The target is a ferrous iron transporter FeoA-like domain-containing protein from Rhodospirillaceae, with this sequence: MTHLSPQTSQGQTAPVTVRALPLGEAREGDVVRVITFRGGGRAVEELLAAGLTPGRVCSVAGMGPGGAVLVDFEGRRLAIGGNVARDIWVRLVGA

The starting design is a 70-residue minibinder: SEEEEDVLDELAALVFMELIAKGIKRASRKEIKKRVKKYVKADSRLRRYFNERILREVIILVQQMLAHMQ

A model of the two together, with the target as the first chain:
């Protein structure tokens, strides 16, 4: 049977483009998944305690001066200062 | 799967953090693959969910993150 039922399904043969960026460079409307935190300190500990942990998916609700970011996840909205947001590595996961 | 996405991100983080800790500013596909395989060999959960897509995407993510720091 040489029929092309999908050993190679639709989309499976196309390269999936992944894009990593600091959270502070995200744009309103982006949906992102947290990869890691580059830095530490009290601000990072507070974000982790609020549930913004590696693997978390969140949406960018808005941007502020200096790279500050408003994110939504699990029905919550958090404001993240630009100095911390540039140390949070995320990847785009869709809009 | 959710487990695959977790393994993808965990491997990207492990390799990226190792490279920046060592002061490495650029890494080839081969250099990243070597480190990925080291981590996968050492951790059965990573090994269980690891696949070729994850390898390709880790390489892309790590190279993007390193390039962004330049």
């Amino acid at each position: 049977m040489t029929h092309l039922s999908p050993q190679t399904s639709q989309g499976q043969t196309a390269p999936v483009t992944v894009r990593a960026l600091p959270l502070g460079e995200a744009r309103e409307g982006d949906v992102v998944r947290v990869i890691t935190f580059r830095g530490g300190g009290r601000a990072v500990e507070e974000l982790l305690a609020a549930g913004l942990t590696p693997g978390r998916v969140c949406s960018v609700a808005g941007m502020g001066p200096g790279g500050a970011v408003l994110v939504d996840f699990e029905g919550r909205r958090l404001a993240i200062g630009g100095n911390v947001a540039r140390d949070i590595w995320v990847r785009l996961v869709g809009a | 799967s959710e487990e695959e996405e977790d393994v993808l991100d965990e491997l990207a983080a492990l390799v990226f953090m190792e490279l920046i800790a060592k002061g490495i500013k650029r890494a080839s596909r081969k250099e990243i693959k070597k480190r990925v395989k080291k981590y996968v060999k050492a951790d059965s959960r990573l090994r269980r969910y690891f696949n070729e897509r994850i390898l390709r995407e880790v390489i892309i993510l790590v190279q993007q993150m390193l390039a962004h720091m330049q």

The site on the target is mostly strand, with some loop at its edges. One stretch runs from V16 to P22, with E25 on a helix nearby, and another runs from R33 to R38. W89 and R91 complete a surface that mixes arginines with hydrophobic side chains. The binder lays two helices against it: helix 1 faces the R33 to R38 stretch, helix 4 faces V18 to E25, and both reach W89 and R91. All the structures and changes in binding described here come from computation, not from measurement.

## Mutant 1: I60->M

Binder I60, on helix 4, packs against target V18. With methionine in its place, the design is probably no better and no worse a binder. M60 keeps the V18 contact and also reaches target T17, but the extra reach brings no evident gain, so I60 stays.

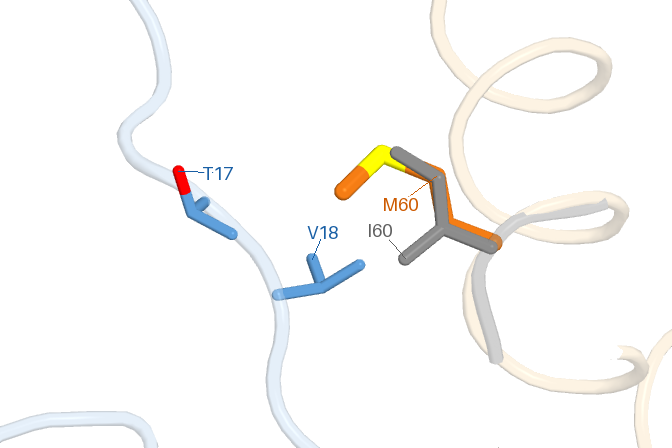
I60->M beside target T17 and V18, with the old side chain in gray, the new one in orange and target residues in blue. Throughout, dashed lines are the polar contacts of just the one model drawn; a bond that most other predictions lack is treated as absent in the text.

## Mutant 2: E2->K

E2, at the start of the binder's helix 1, forms a salt bridge with target R33. The sequence containing E2->K is predicted to bind about as tightly as before. The lysine puts a positive charge near R33, which ought to be unfavorable, but a flexible chain end can probably accommodate it. The mutation is not kept.

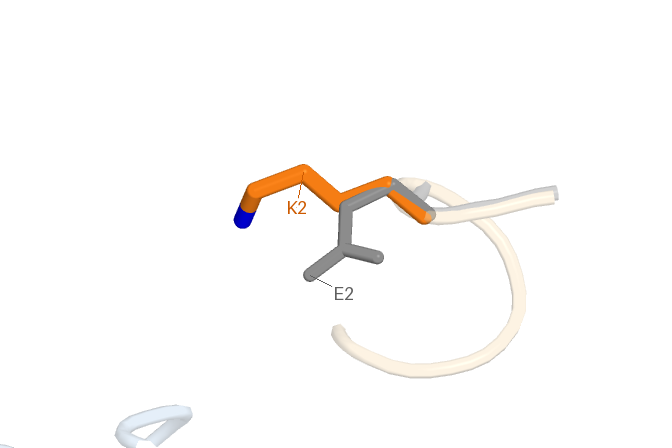
E2->K, with the old binder superposed on the new pose and no target residue near enough to draw.

## Mutant 3: Q64->N

Binder Q64, on helix 4, hydrogen-bonds to the backbone of target V18 and A20 and rests against R19. Shortening it to asparagine seems to hurt predicted binding. N64 only grazes those three residues, and a new contact between binder M69 and target W89 does not compensate. The amide is the same, so length is the likely issue: one methylene fewer leaves it short of the target's backbone.

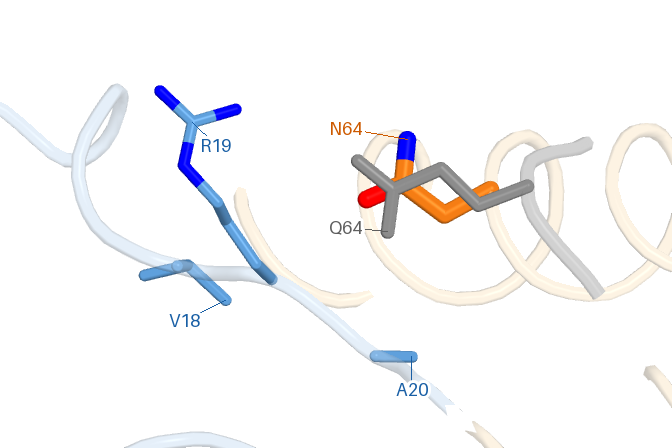
Q64->N with target V18, R19 and A20.

## Mutant 4: E10->Q

Next is E10->Q, at a helix 1 position that makes no lasting contact with the target. Predicted binding is greatly enhanced. Q10 makes no lasting contact either, and the only other difference is that binder Q64 stops packing against target R19, so the contacts do not explain the gain. Removing a charge from a very acidic stretch might steady the helix, but that is a guess. This becomes the best design so far, and Q10 is carried forward.

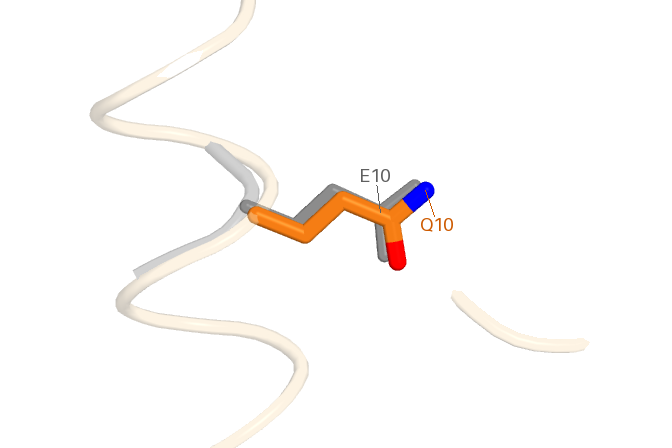
E10->Q, with no target residue close enough to be shown.

## Mutant 5: E5->Y

Binder E5, on helix 1, forms a salt bridge with target R91. The modelled interaction suffers when it becomes tyrosine. Y5 packs against R91 and makes a backbone hydrogen bond to R33, while binder M17, L61 and M65 pick up contacts with target T36, R19 and I35, respectively. Apparently all this extra packing is worth less than the lost charge pair, and E5 stays.

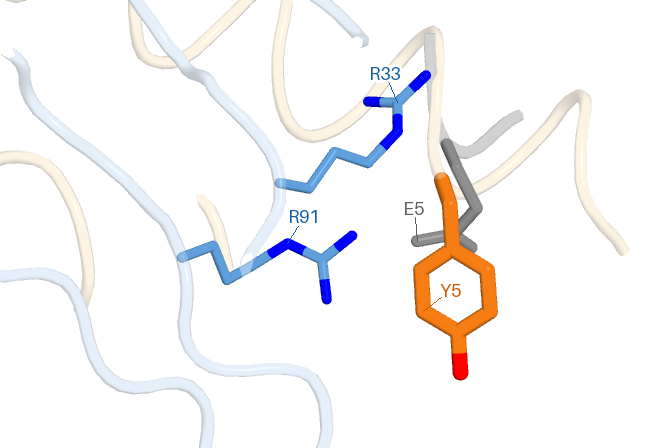
E5->Y with target R33 and R91.

## Mutant 6: L61->G

L61 sits on the binder's helix 4 and packs against target V18, A20 and R91. The glycine mutant is probably a far worse binder. It cannot be placed on the target with confidence, so there are no new contacts to read. Glycine removes a side chain that bridges three target residues and also tends to destabilize helices, and either effect could contribute.

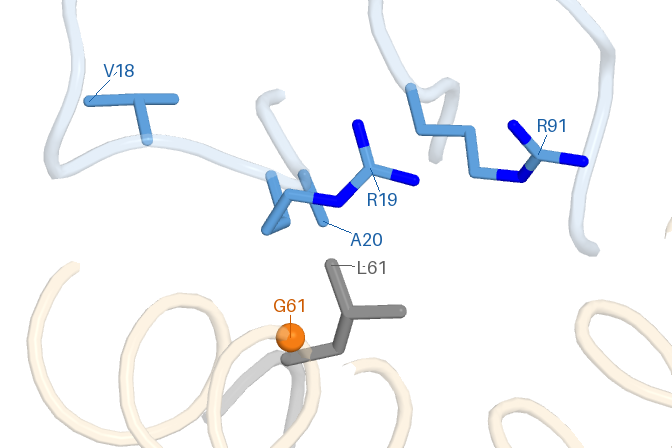
L61->G with target V18, R19, A20 and R91.

## Mutant 7: M65->V

One turn farther along helix 4, binder M65 lies against target A20 and W89. The sequence containing M65->V is expected to bind much more loosely, and again no reliable complex emerges. Methionine is long and flexible, well suited to lying along a tryptophan ring. Valine is also hydrophobic, but it is short and branches next to the backbone, so it probably cannot fill the same space.

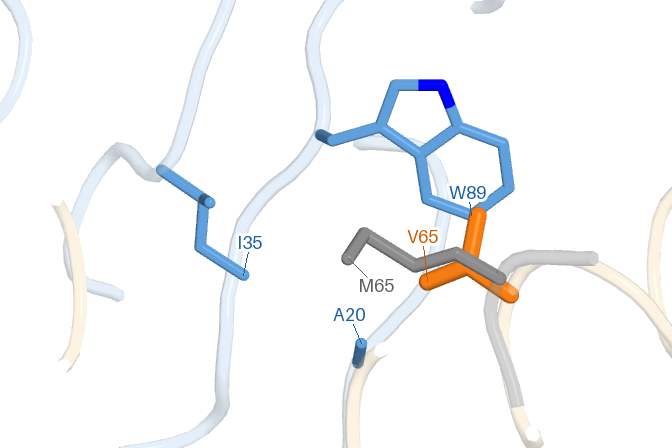
M65->V superposed on the earlier design's pose, with target A20, I35 and W89.

## Mutant 8: M69->N

In the best design so far, M69 at the end of the binder's helix 4 packs against target R38. The change to asparagine appears to weaken predicted binding. N69 hydrogen-bonds to R38, and binder M65 gains a contact with target I35. An exposed hydrogen bond has to compete with water, so it may be a poor exchange for methionine packed along the arginine.

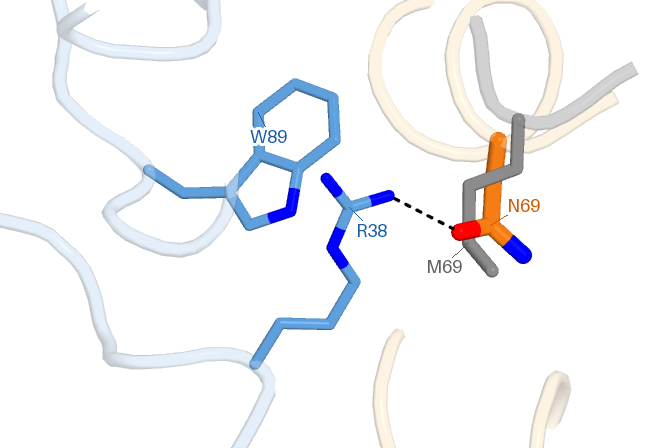
M69->N with target R38 and W89.

## Mutant 9: E5->R

E5->R reverses the charge of the binder glutamate that pairs with target R91. Computed binding is diminished. R5 makes a backbone hydrogen bond to R33 but no longer engages R91, and binder M17, L61 and M65 gain the same contacts as in the tyrosine mutant. Two very different replacements both lose the salt bridge and both fare worse, which suggests that the negative charge is what matters here.

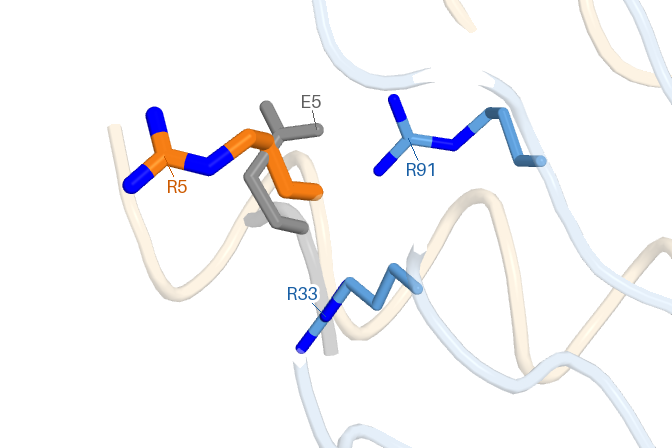
E5->R with target R33 and R91.

## Mutant 10: A12->V

Binder A12, on helix 1, only just reaches target I35. With valine here, the predicted interaction is essentially unaffected. V12 does pack against I35, and binder L61 gains a contact with target R19. There is evidently room for a larger side chain, but this added hydrophobic contact brings no clear benefit, and the valine is not kept.

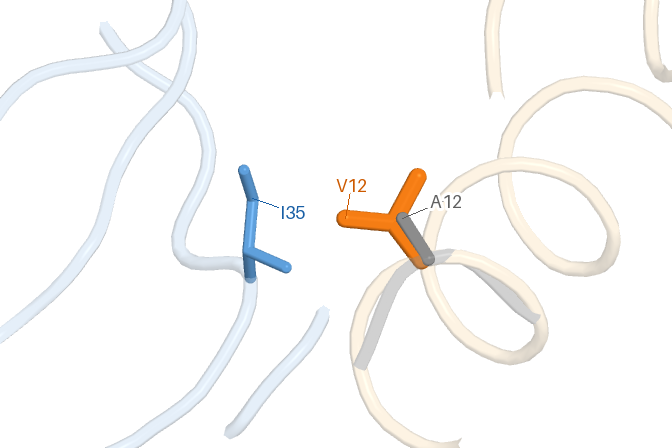
A12->V with target I35.

## Mutant 11: D9->S

D9, on the binder's helix 1, forms salt bridges with both target R33 and R91 and also packs against R91. The serine mutant is probably a worse binder. S9 manages only a hydrogen bond to R91. Binder D6 also loses its salt bridge with R33, and M69 its contact with R38, although E5 and M65 gain packing on target R33 and I35. A neutral hydroxyl is presumably a weak substitute for a carboxylate between two arginines.

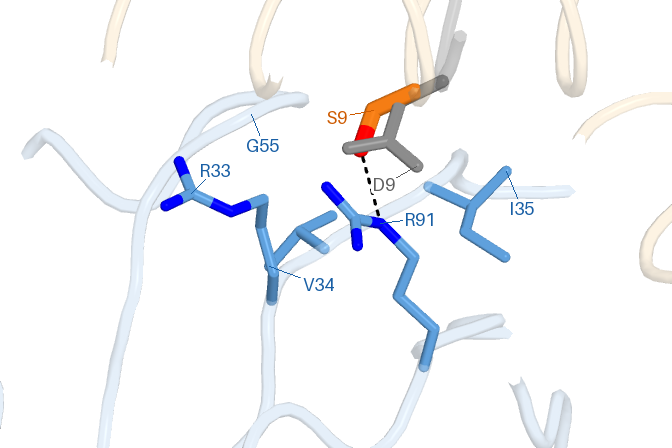
D9->S with target R33, V34, I35, G55 and R91.

## Mutant 12: D9->K

The same binder aspartate, with its salt bridges to target R33 and R91, now becomes lysine. This sequence is predicted to bind far more loosely, and its position on the target is uncertain. Lysine would put a longer, positive side chain between two arginines. The trend fits an electrostatic reading: removing the negative charge costs something, and reversing it costs much more.

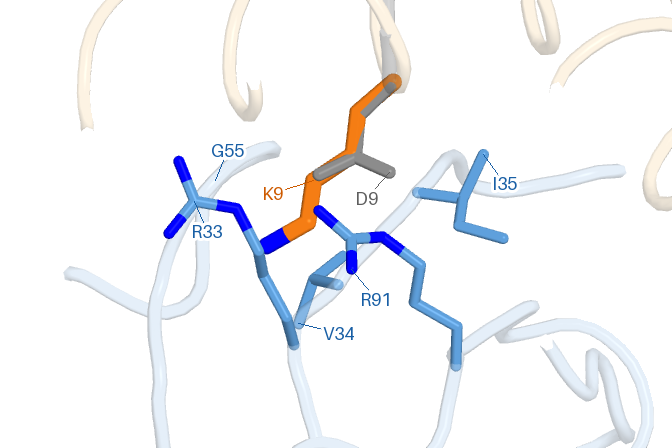
D9->K overlaid on the earlier design's pose, with target R33, V34, I35, G55 and R91.

## Mutant 13: L61->W

Binder L61, which packs against target V18, A20 and R91, is enlarged to tryptophan. The change seems to hurt predicted binding severely, and no trustworthy pose is found. The rigid indole is probably too large for the space that leucine occupies. Taken with the glycine mutant, this suggests a position that needs filling but has a size limit.

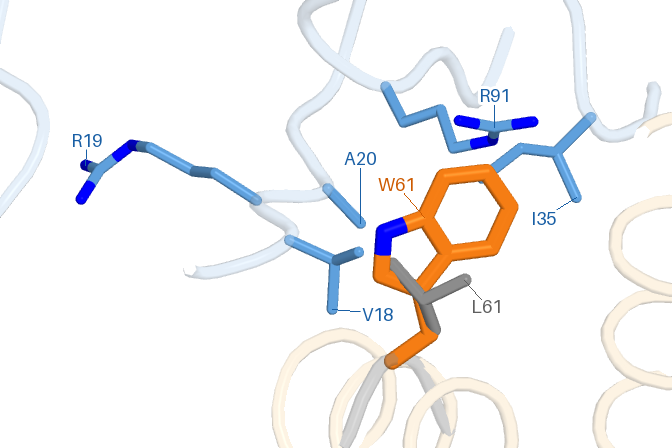
L61->W overlaid on the earlier design's pose, with target V18, R19, A20, I35 and R91.

## Mutant 14: E2->R

E2->R puts an arginine in place of the binder's terminal-turn glutamate, a salt-bridge partner of target R33. Predicted binding is little affected. R2 makes only glancing contact with R33. As with lysine, losing this salt bridge has no evident cost, perhaps because binder D6 and D9 already supply R33 with acidic partners. E2 stays.

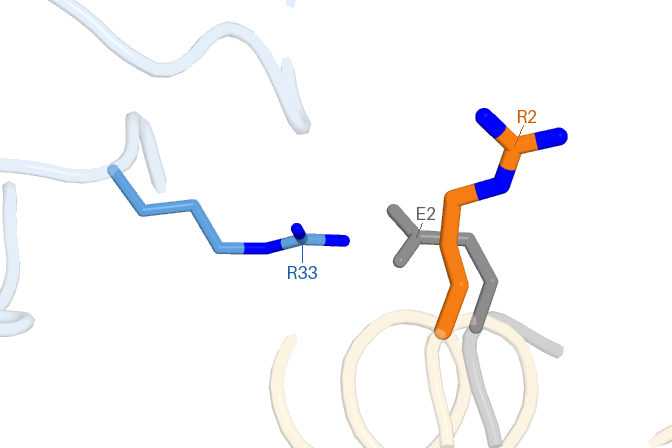
E2->R with target R33.

## Mutant 15: A12->T

Binder A12, which just brushes target I35, now becomes threonine. The computed interaction benefits. T12 packs against I35 and binder L61 gains target R19, exactly as in the valine mutant, so these contacts alone cannot account for the improvement. Threonine has nearly the shape of valine, and its hydroxyl may suit a partly exposed spot better, though no hydrogen bond to the target appears. T12 joins Q10 in the best design so far.

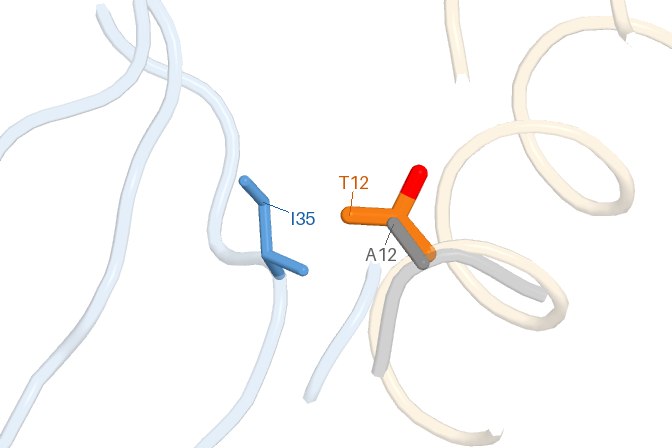
A12->T with target I35.

## Mutant 16: E2->M

Methionine now replaces binder E2, removing the charge that pairs with target R33. This is probably a neutral change for binding. M2 hardly meets R33, while binder E5 gains a backbone hydrogen bond to it. Acidic, basic and hydrophobic residues all perform alike at position 2, so it seems to contribute little, and the methionine is not kept.

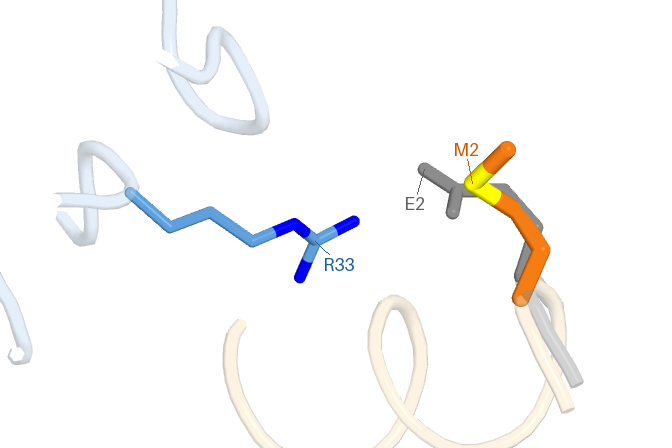
E2->M with target R33.

## Mutant 17: M17->H

In the best design so far, binder M17 on helix 1 packs against target R38. The sequence containing M17->H is predicted to bind more tightly. H17 packs against target T36 and hydrogen-bonds both to T36 and to the backbone of F37. The packing on R38 goes, from binder I20 as well as from this position. The imidazole can donate and accept hydrogen bonds, which probably suits this polar piece of strand better than methionine does. H17 is carried forward with Q10 and T12.

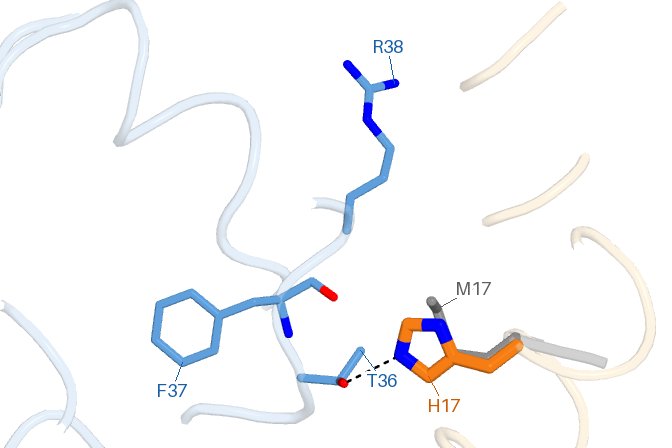
M17->H with target T36, F37 and R38.

## Mutant 18: S44->P

Binder S44 lies on helix 3 and has no persistent contact with the target. The change to proline seems to do nothing to predicted binding. P44 makes no persistent contact either, and the design apparently tolerates a more rigid backbone here. S44 stays.

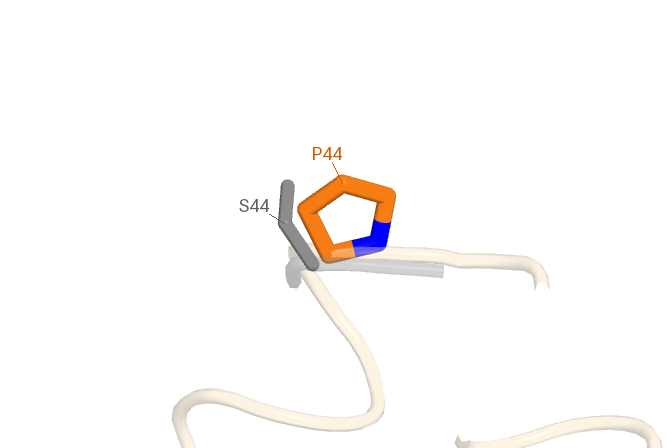
S44->P, with no target residue within drawing distance.

## The resulting design

The best design overall carries E10->Q, A12->T and M17->H. It is predicted to bind far better than the starting design, with a confidently modelled interface.

Its sequence is: SEEEEDVLDQLTALVFHELIAKGIKRASRKEIKKRVKKYVKADSRLRRYFNERILREVIILVQQMLAHMQ

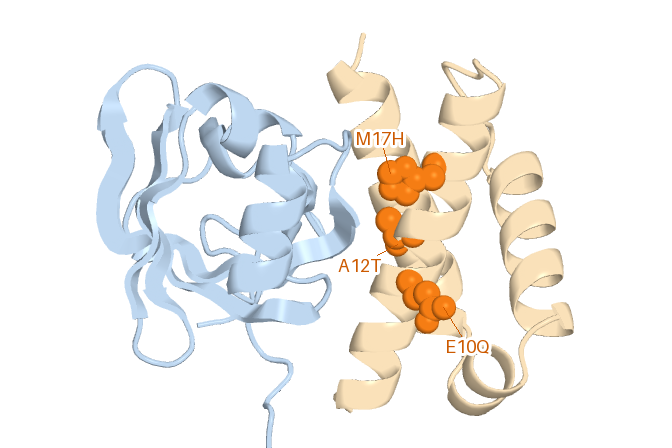
The whole final complex, with the target in pale blue, the binder in pale orange and the side chains that differ from the start as orange spheres.

## What this target wants

The predictions favor a binder that meets target R33 and R91 with acidic side chains. Binder D9 pairs with both and E5 with R91, and neutral or positive replacements fare worse at each. The salt bridge from position 2 appears dispensable.

On helix 4, they favor hydrophobic side chains of the right size and shape: leucine at 61 against target V18, A20 and R91, and methionine at 65 against A20 and W89. Glycine or tryptophan at 61 and valine at 65 are the substitutions most to avoid, along with lysine at 9. Methionine is also preferred to asparagine at 69. Binder F16 and H68 pack on W89 too, but their importance is untested.

Polar side chains are favored where they can reach the target's backbone, as binder Q64 does at V18 and A20 and H17 does at F37, and shortening Q64 is predicted to cost binding. Beside target I35, threonine at 12 does better than alanine, whereas valine does not. The predictions also strongly favor glutamine over glutamate at 10, which makes no steady contact with the target, so positions outside the visible interface deserve attention as well.